# Reading a nanobody's interface with phosphoheptose isomerase

The target is phosphoheptose isomerase, or possibly one domain of it. The site combines helical surfaces with neighbouring loops and short stretches of strand, and it mixes hydrophobic side chains with charged ones.

Target sequence: MKYVVDIDGTICFPGEGDAVYTHARPREDRIRRINQLYIEGNEVIYLTSRGMGRYNNDRQKAHDEFYEFTKKQLCEWGCMFDALYLGKPSGDIYIDDKGVSDHEFFN

Starting binder, a 116-residue nanobody (VHH): QLQLVESGGGLVQAGGSMRLSCAASGSTYNDPMGWHRQAPGKQRELVAAILAGIGAYDDSVKGRFTISRDNTKNTVYLQMNSLKVEDTAVYYCARIDMMSREDIYWGQGTQVTVSS

Predicted starting complex, target first:
Amino acid sequence: MKYVVDIDGTICFPGEGDAVYTHARPREDRIRRINQLYIEGNEVIYLTSRGMGRYNNDRQKAHDEFYEFTKKQLCEWGCMFDALYLGKPSGDIYIDDKGVSDHEFFN
Amino acid sequence: QLQLVESGGGLVQAGGSMRLSCAASGSTYNDPMGWHRQAPGKQRELVAAILAGIGAYDDSVKGRFTISRDNTKNTVYLQMNSLKVEDTAVYYCARIDMMSREDIYWGQGTQVTVSS
């Protein structure tokens, strides 16, 4: 099965202000749960809106600024994944027929 | 150029303990390292994997097996406790290319035999 997973607020607690990404704190219990999906042979994709607010939803600028940092950070947290994508549009609410809230998924 | 060399296998009685080691000739820091096993007549199955100190385990070994890594020695360990006859298998160390995990790099394997 393919899982598309958010980062900030979902598998980490974001930092504050300018340190929102650099001081994010991993949620190890949730990372272990997602890693279990990876180990079971499911495809795990992280999709994040990092940098999208800063660059007025310019996907390339968000990618150029944050992809390598984010990839390194996920690896340092021990996240196992098949792909990382930046460029998720920044929004307050996401409506999707396949969506599940982090609260419902992780209980 | 990556080489994985397993060691530590052998014969052990049920209820016993054994530690497997996997020495890597190159850096494995950014990819999951793991142990698979293949019992006679069965497909190779993932037993445990580790990345950055976070281990994951097959349900059949949770609580009995512990995967760990010593980055200073480029070595991955599998500590196996409370061994059962059904744990008898050839154990393979593997590096998984995280983003191309069909590209699994295997060691030669080490036999673990658990007698009753």

Every structure and outcome here is a computational estimate, and none has been measured. Numbering is sequential along each chain and follows no antibody scheme. Each variant makes one substitution in the running best and is compared with it.

## CDR2 beside the target's Arg32

Q: How would Gly55Leu, in the binder's CDR2, change the interaction with the target?

A: It is predicted to weaken it. Gly55 only grazes the target's Arg32, and with leucine the binder can no longer be placed reliably. Glycine may matter for its small size or for the backbone shapes it allows.

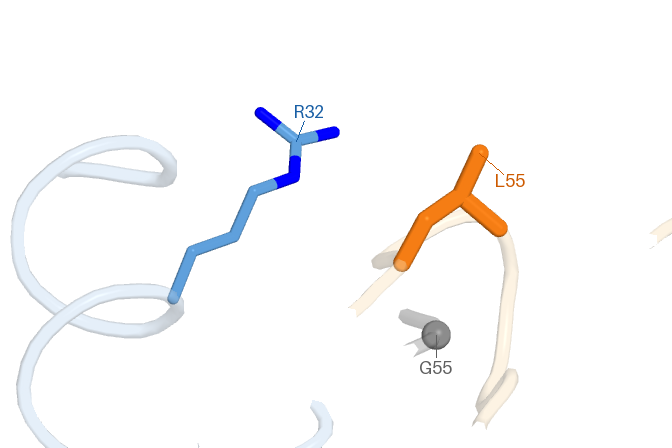
Gly55Leu beside Arg32, with the old residue in gray, the new side chain in orange and the target in blue. In every panel, a dashed line is a polar contact in that particular model; the text follows the consensus of the predictions, so the two can differ.

Q: What impact would Gly55Trp have on the bound state?

A: The modelled bound state is destabilised. The light touch on the target's Arg32 again gives way to an uncertain placement. Tryptophan can stack against arginine, but it fares like leucine, which suggests that this position dislikes bulk.

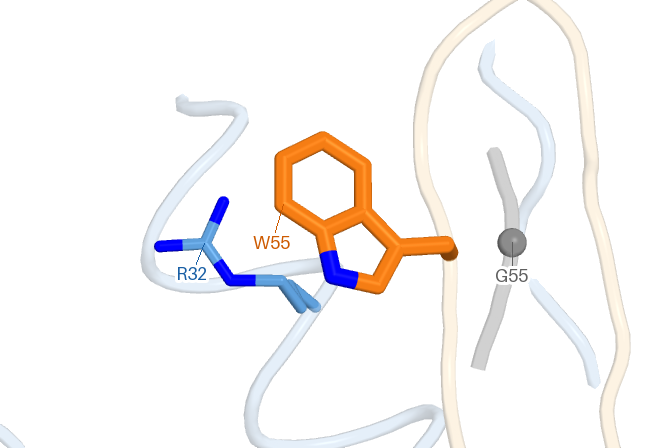
Gly55Trp beside the target's Arg32.

## CDR3 at the target's Tyr38 and Asp82

Q: Would Arg101Lys, in CDR3, help or hurt the interaction?

A: Hurt, by prediction. The binder's Arg101 forms a salt bridge with the target's Asp82, lies against Tyr38 and hydrogen-bonds to the backbone of Tyr38 and Asn42. With lysine, no dependable binding arrangement emerges. Lysine keeps the charge, but its single amino group probably cannot serve all the partners of arginine's broad guanidinium group.

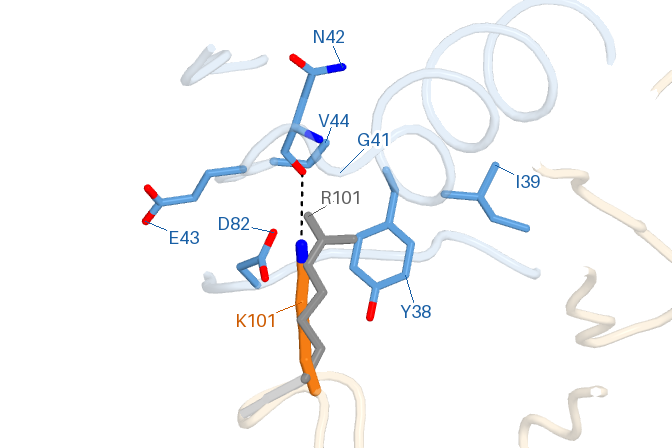
Arg101Lys among target residues including Tyr38, Asn42 and Asp82.

Q: How would Arg101Asn alter the interaction?

A: It would be expected to weaken it. The binder's position becomes uncertain, so asparagine's contacts cannot be read. It can donate hydrogen bonds, but it is neutral and probably too short to span the target's backbone and Asp82.

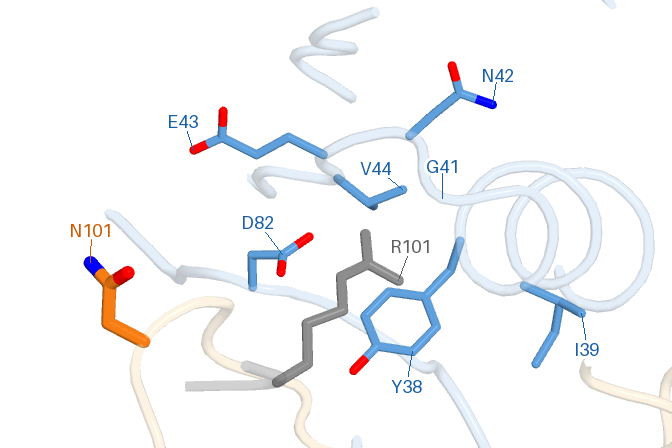
Arg101Asn laid onto the earlier design's pose, near the target's Tyr38, Asn42 and Asp82.

## CDR2 and CDR1 around the target's Met80 and Cys75

Q: How would you characterise the impact of Ala49Thr, in CDR2, on the bound state?

A: The bound state is computed to be less stable. Ala49 rests its methyl group on the target's Met80, whereas the threonine variant has no trustworthy placement. A larger, branched side chain may crowd this spot. The starting design remains the running best.

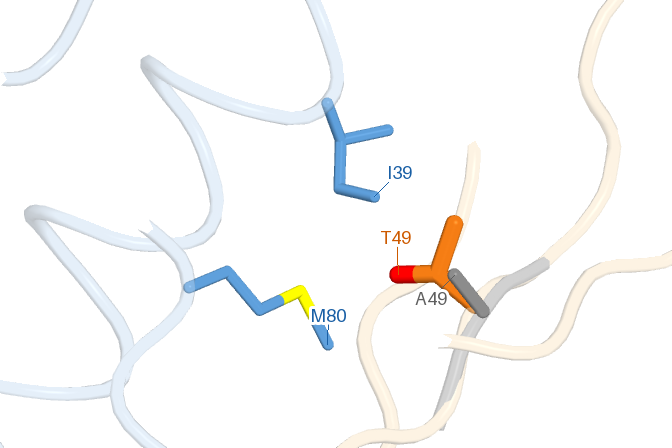
Ala49Thr overlaid on the earlier design's pose, with the target's Ile39 and Met80.

Q: Would Asn30Gly, in CDR1, help or hurt?

A: Help, according to the prediction, and this variant becomes the running best. Asparagine and glycine both merely brush the target's Cys75, so the contacts do not explain the gain. Glycine might let the loop adopt a more comfortable shape.

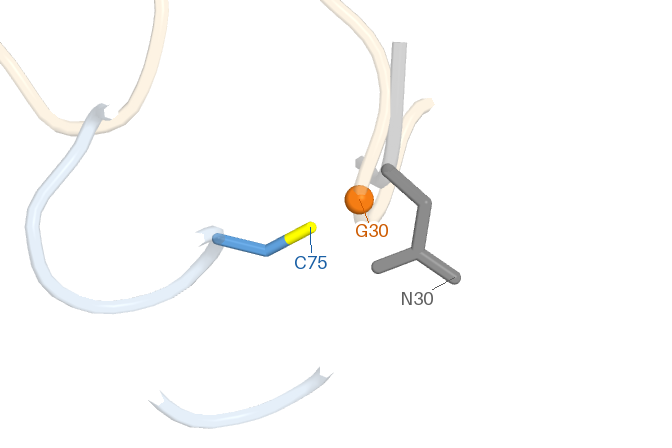
Asn30Gly near the target's Cys75.

Q: How would Asp31Glu, next along CDR1, change the interaction?

A: It likely wouldn't change predicted binding, and Asp31 stays. Neither acidic side chain keeps a consistent contact with the target. The binder's neighbouring Pro32 loses its contact with the target's Met80, at no evident cost.

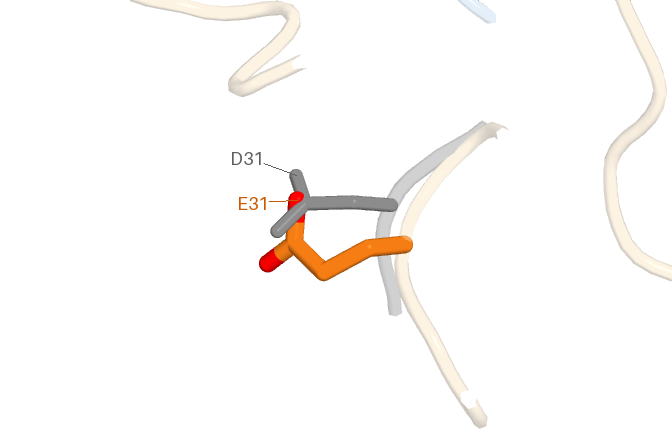
Asp31Glu, with no target residue close enough to be drawn.

## Along the target's Gly78 to Ala83

Q: What would Met99Tyr, in CDR3, do to the bound state?

A: The modelled bound state is greatly destabilised. Met99 lies along the target's Phe81, Asp82 and Ala83, but tyrosine leaves the complex poorly defined. Flexible methionine can presumably follow this surface in a way that a rigid ring cannot.

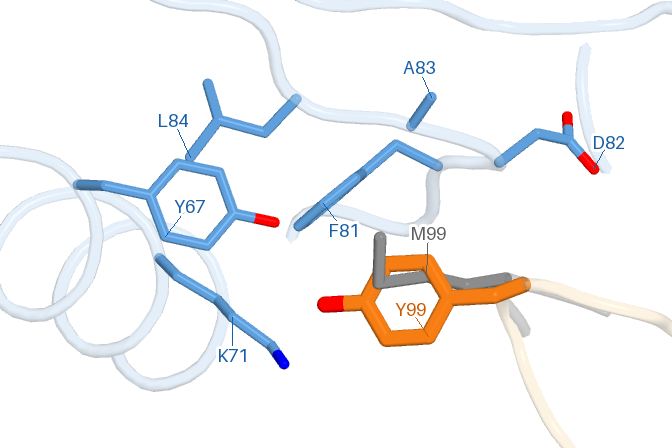
Met99Tyr with target residues including Phe81, Asp82 and Ala83.

Q: Would Leu51Val, in CDR2, help or hurt the interaction?

A: It is predicted to hurt badly. Leu51 sits against the target's Gly78 and Met80, and with valine the binder cannot be positioned with confidence. Both side chains are hydrophobic, so the likely problem is valine's shorter reach or its branching next to the backbone.

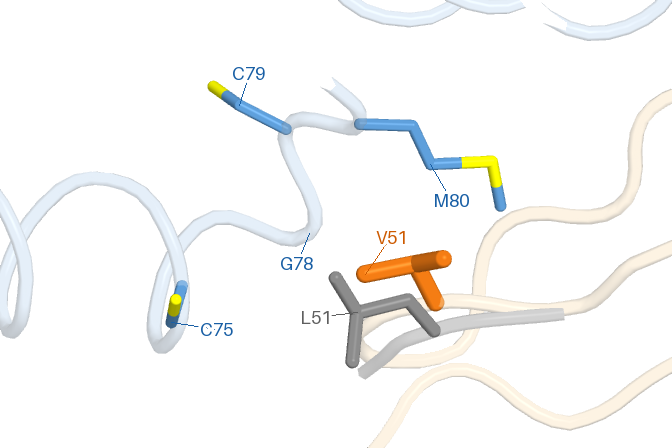
Leu51Val laid onto the earlier design's pose, beside the target's Cys75, Gly78, Cys79 and Met80.

Q: How would Arg101Leu, in CDR3, change the interaction?

A: It would weaken computed binding sharply, and no reliable arrangement remains. Leucine could in principle touch the target's Tyr38, but its side chain offers neither arginine's hydrogen bonds nor a charge for Asp82.

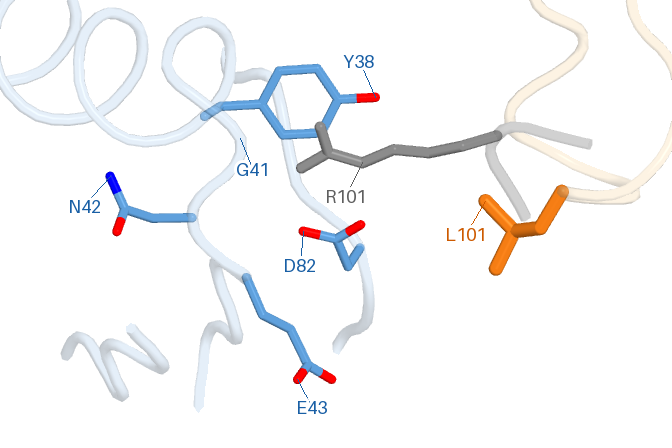
Arg101Leu overlaid on the earlier design's pose, near the target's Tyr38, Asn42 and Asp82.

Q: How would you describe the impact of Ala49Tyr, in CDR2, on the bound state?

A: The bound state is predicted to be far less stable. Alanine's contact with the target's Met80 gives way to an uncertain complex. Together with the threonine variant, this suggests little room beyond a methyl group. The running best still carries only Asn30Gly.

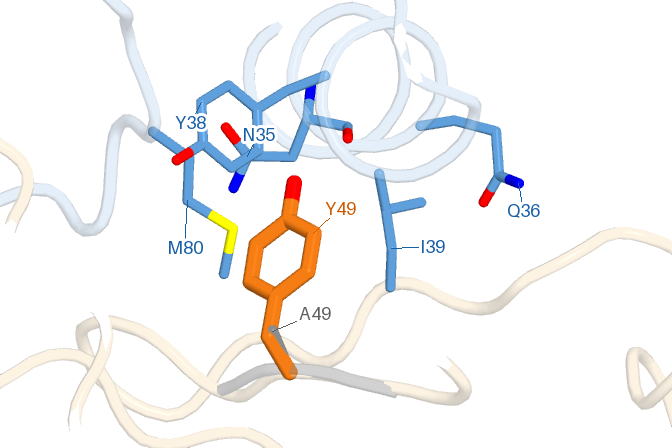
Ala49Tyr laid onto the earlier design's pose, with target residues including Tyr38, Ile39 and Met80.

## CDR1 facing the target's Glu76 and Met80

Q: Would Tyr29Phe, in CDR1, help or hurt?

A: Help, in the model, and it joins Asn30Gly in the running best. Tyr29 only skims the target's Lys72 and Glu76, and phenylalanine, which lacks the hydroxyl, makes no lasting target contact. No new contact accounts for the improvement.

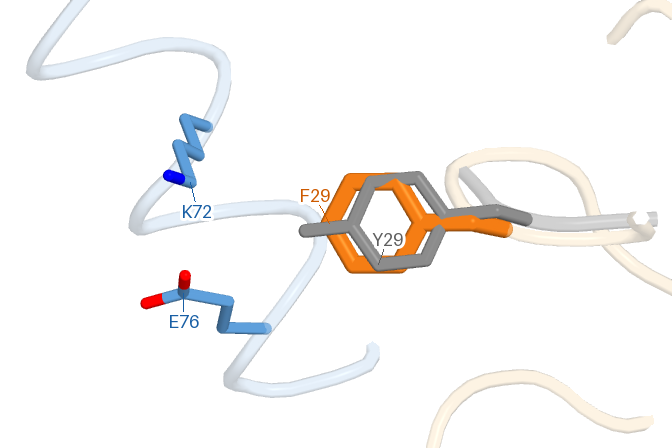
Tyr29Phe near the target's Lys72 and Glu76.

Q: How would Pro32Leu, also in CDR1, change the interaction?

A: It is expected to strengthen it, and it is carried forward. Proline touches the target's Met80, while leucine reaches both Met80 and Tyr38, plausibly covering this hydrophobic patch more fully. Other shifts may contribute to the balance. The binder's Ala52 gains contact with the target's Glu76, while its Ala49 and Ala56 lose contact with the target's Met80 and Asn35, respectively.

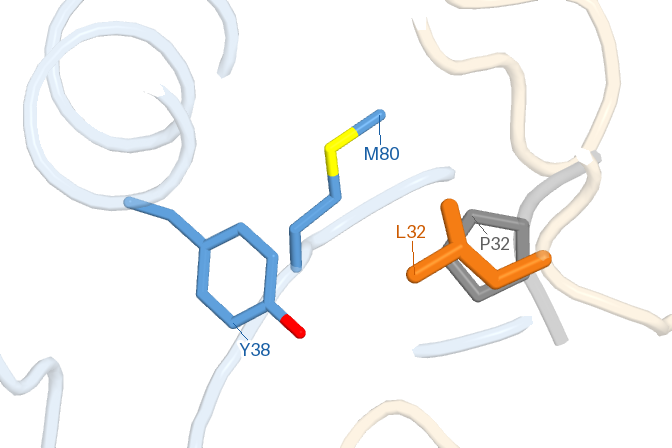
Pro32Leu with the target's Tyr38 and Met80.

## CDR2 and CDR3 around the target's Tyr38, Ile39 and Met80

Q: What impact would Leu51Thr, in CDR2, have on the bound state?

A: The computed bound state is destabilised, so Leu51 stays. Threonine still meets the target's Gly78 and Met80, so the contact partners alone do not explain the loss. Like valine, it is shorter than leucine and branches near the backbone, and it may fill the space less well.

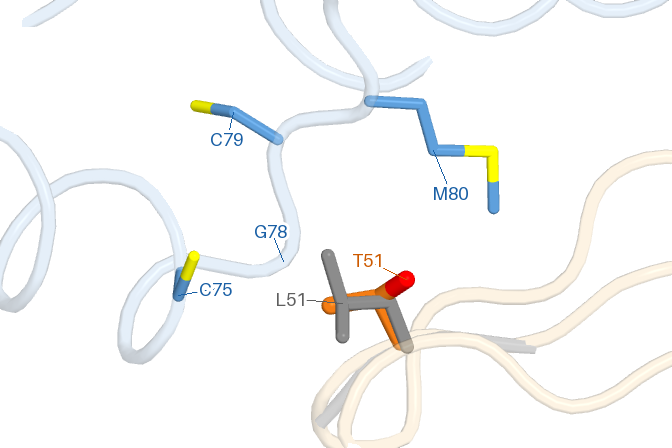
Leu51Thr beside the target's Cys75, Gly78, Cys79 and Met80.

Q: Would Arg101Lys help or hurt now that CDR1 has changed?

A: Hurt, and by a large predicted margin. Lysine holds no consistent target contact, so arginine's links to the target's Tyr38, Asn42 and Asp82 disappear. The binder's Met98 also loses its backbone hydrogen bond and its packing with the target's Tyr38, although Ala49 regains the target's Met80. Arginine, which stays, appears to help hold the rest of CDR3 in place.

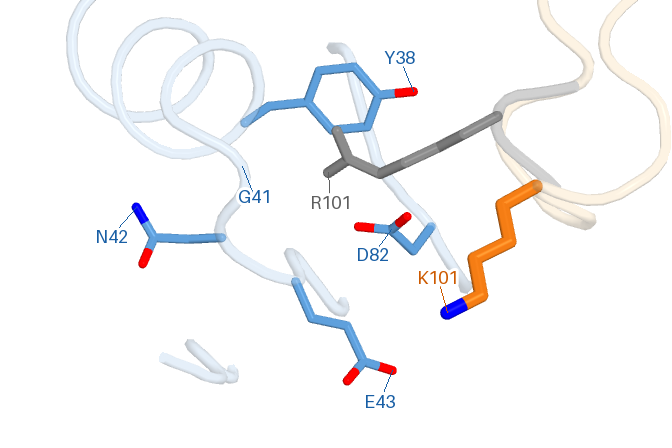
Arg101Lys with target residues including Tyr38, Asn42 and Asp82.

Q: How would Ala56Trp, in CDR2, change the interaction?

A: It is predicted to weaken it greatly, and it is not kept. Alanine nestles against the target's Ile39 and Met80. Tryptophan keeps Ile39 but trades Met80 for packing and a hydrogen bond with the target's Gln36. Meanwhile, the binder's Leu32 parts from the target's Tyr38, and the binder's Tyr57 loses its backbone hydrogen bond to Gln36. The large ring probably displaces the binder. That seems to outweigh both the new bond and the separation of two like charges, the binder's Asp59 and the target's Glu40.

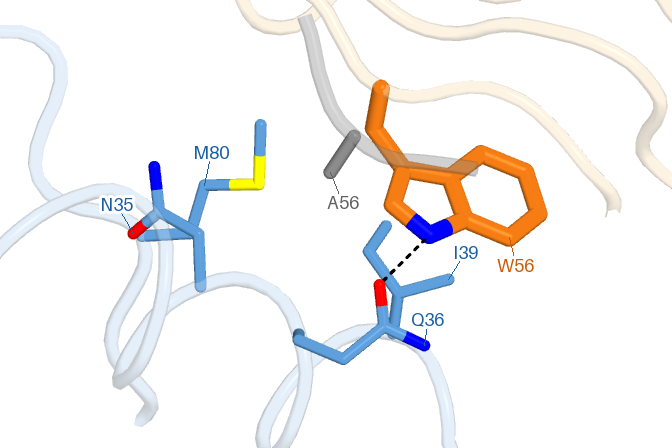
Ala56Trp with the target's Asn35, Gln36, Ile39 and Met80.

## The whole interface

The overall best design carries Tyr29Phe, Asn30Gly and Pro32Leu. It ranks far above the start in predicted binding, and its interface is modelled with confidence.

Final sequence: QLQLVESGGGLVQAGGSMRLSCAASGSTFGDLMGWHRQAPGKQRELVAAILAGIGAYDDSVKGRFTISRDNTKNTVYLQMNSLKVEDTAVYYCARIDMMSREDIYWGQGTQVTVSS

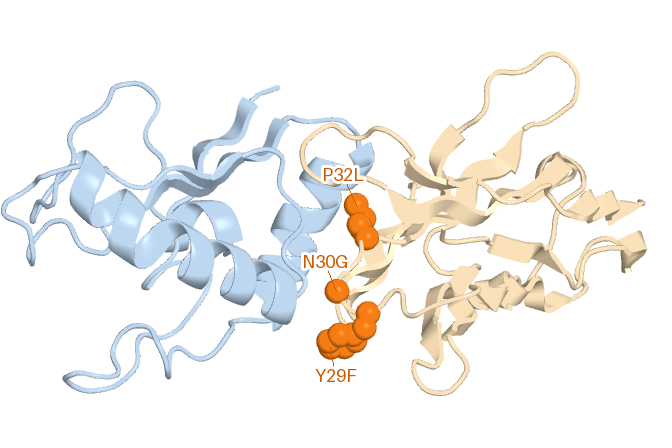
The final complex, with the target in pale blue, the binder in pale orange and the side chains that differ from the start as orange spheres.

The predictions favour a binder that covers the target's Tyr38, Ile39, Met80 and Phe81 with well-fitting hydrophobic side chains. On the binder, that means leucine at 32 and 51 and flexible methionine at 99. The binder's Leu46 and Met98 share this surface, and its Ile54 meets the target's Glu28, Arg32 and Gly78, though no variant tests these three.

For polar contacts, the predictions favour arginine at binder position 101, where it joins a salt bridge to hydrogen bonds with the target's backbone. Lysine, asparagine and leucine all fall short. In CDR1, they prefer Phe29 and Gly30 for reasons the contacts leave open, and they accept either acidic residue at 31.

They advise against enlarging the binder's Ala49, Gly55 or Ala56, shortening Leu51 to valine or threonine, or placing tyrosine at 99. Against this target, matching a residue's charge or hydrophobicity appears insufficient unless its reach and shape also fit.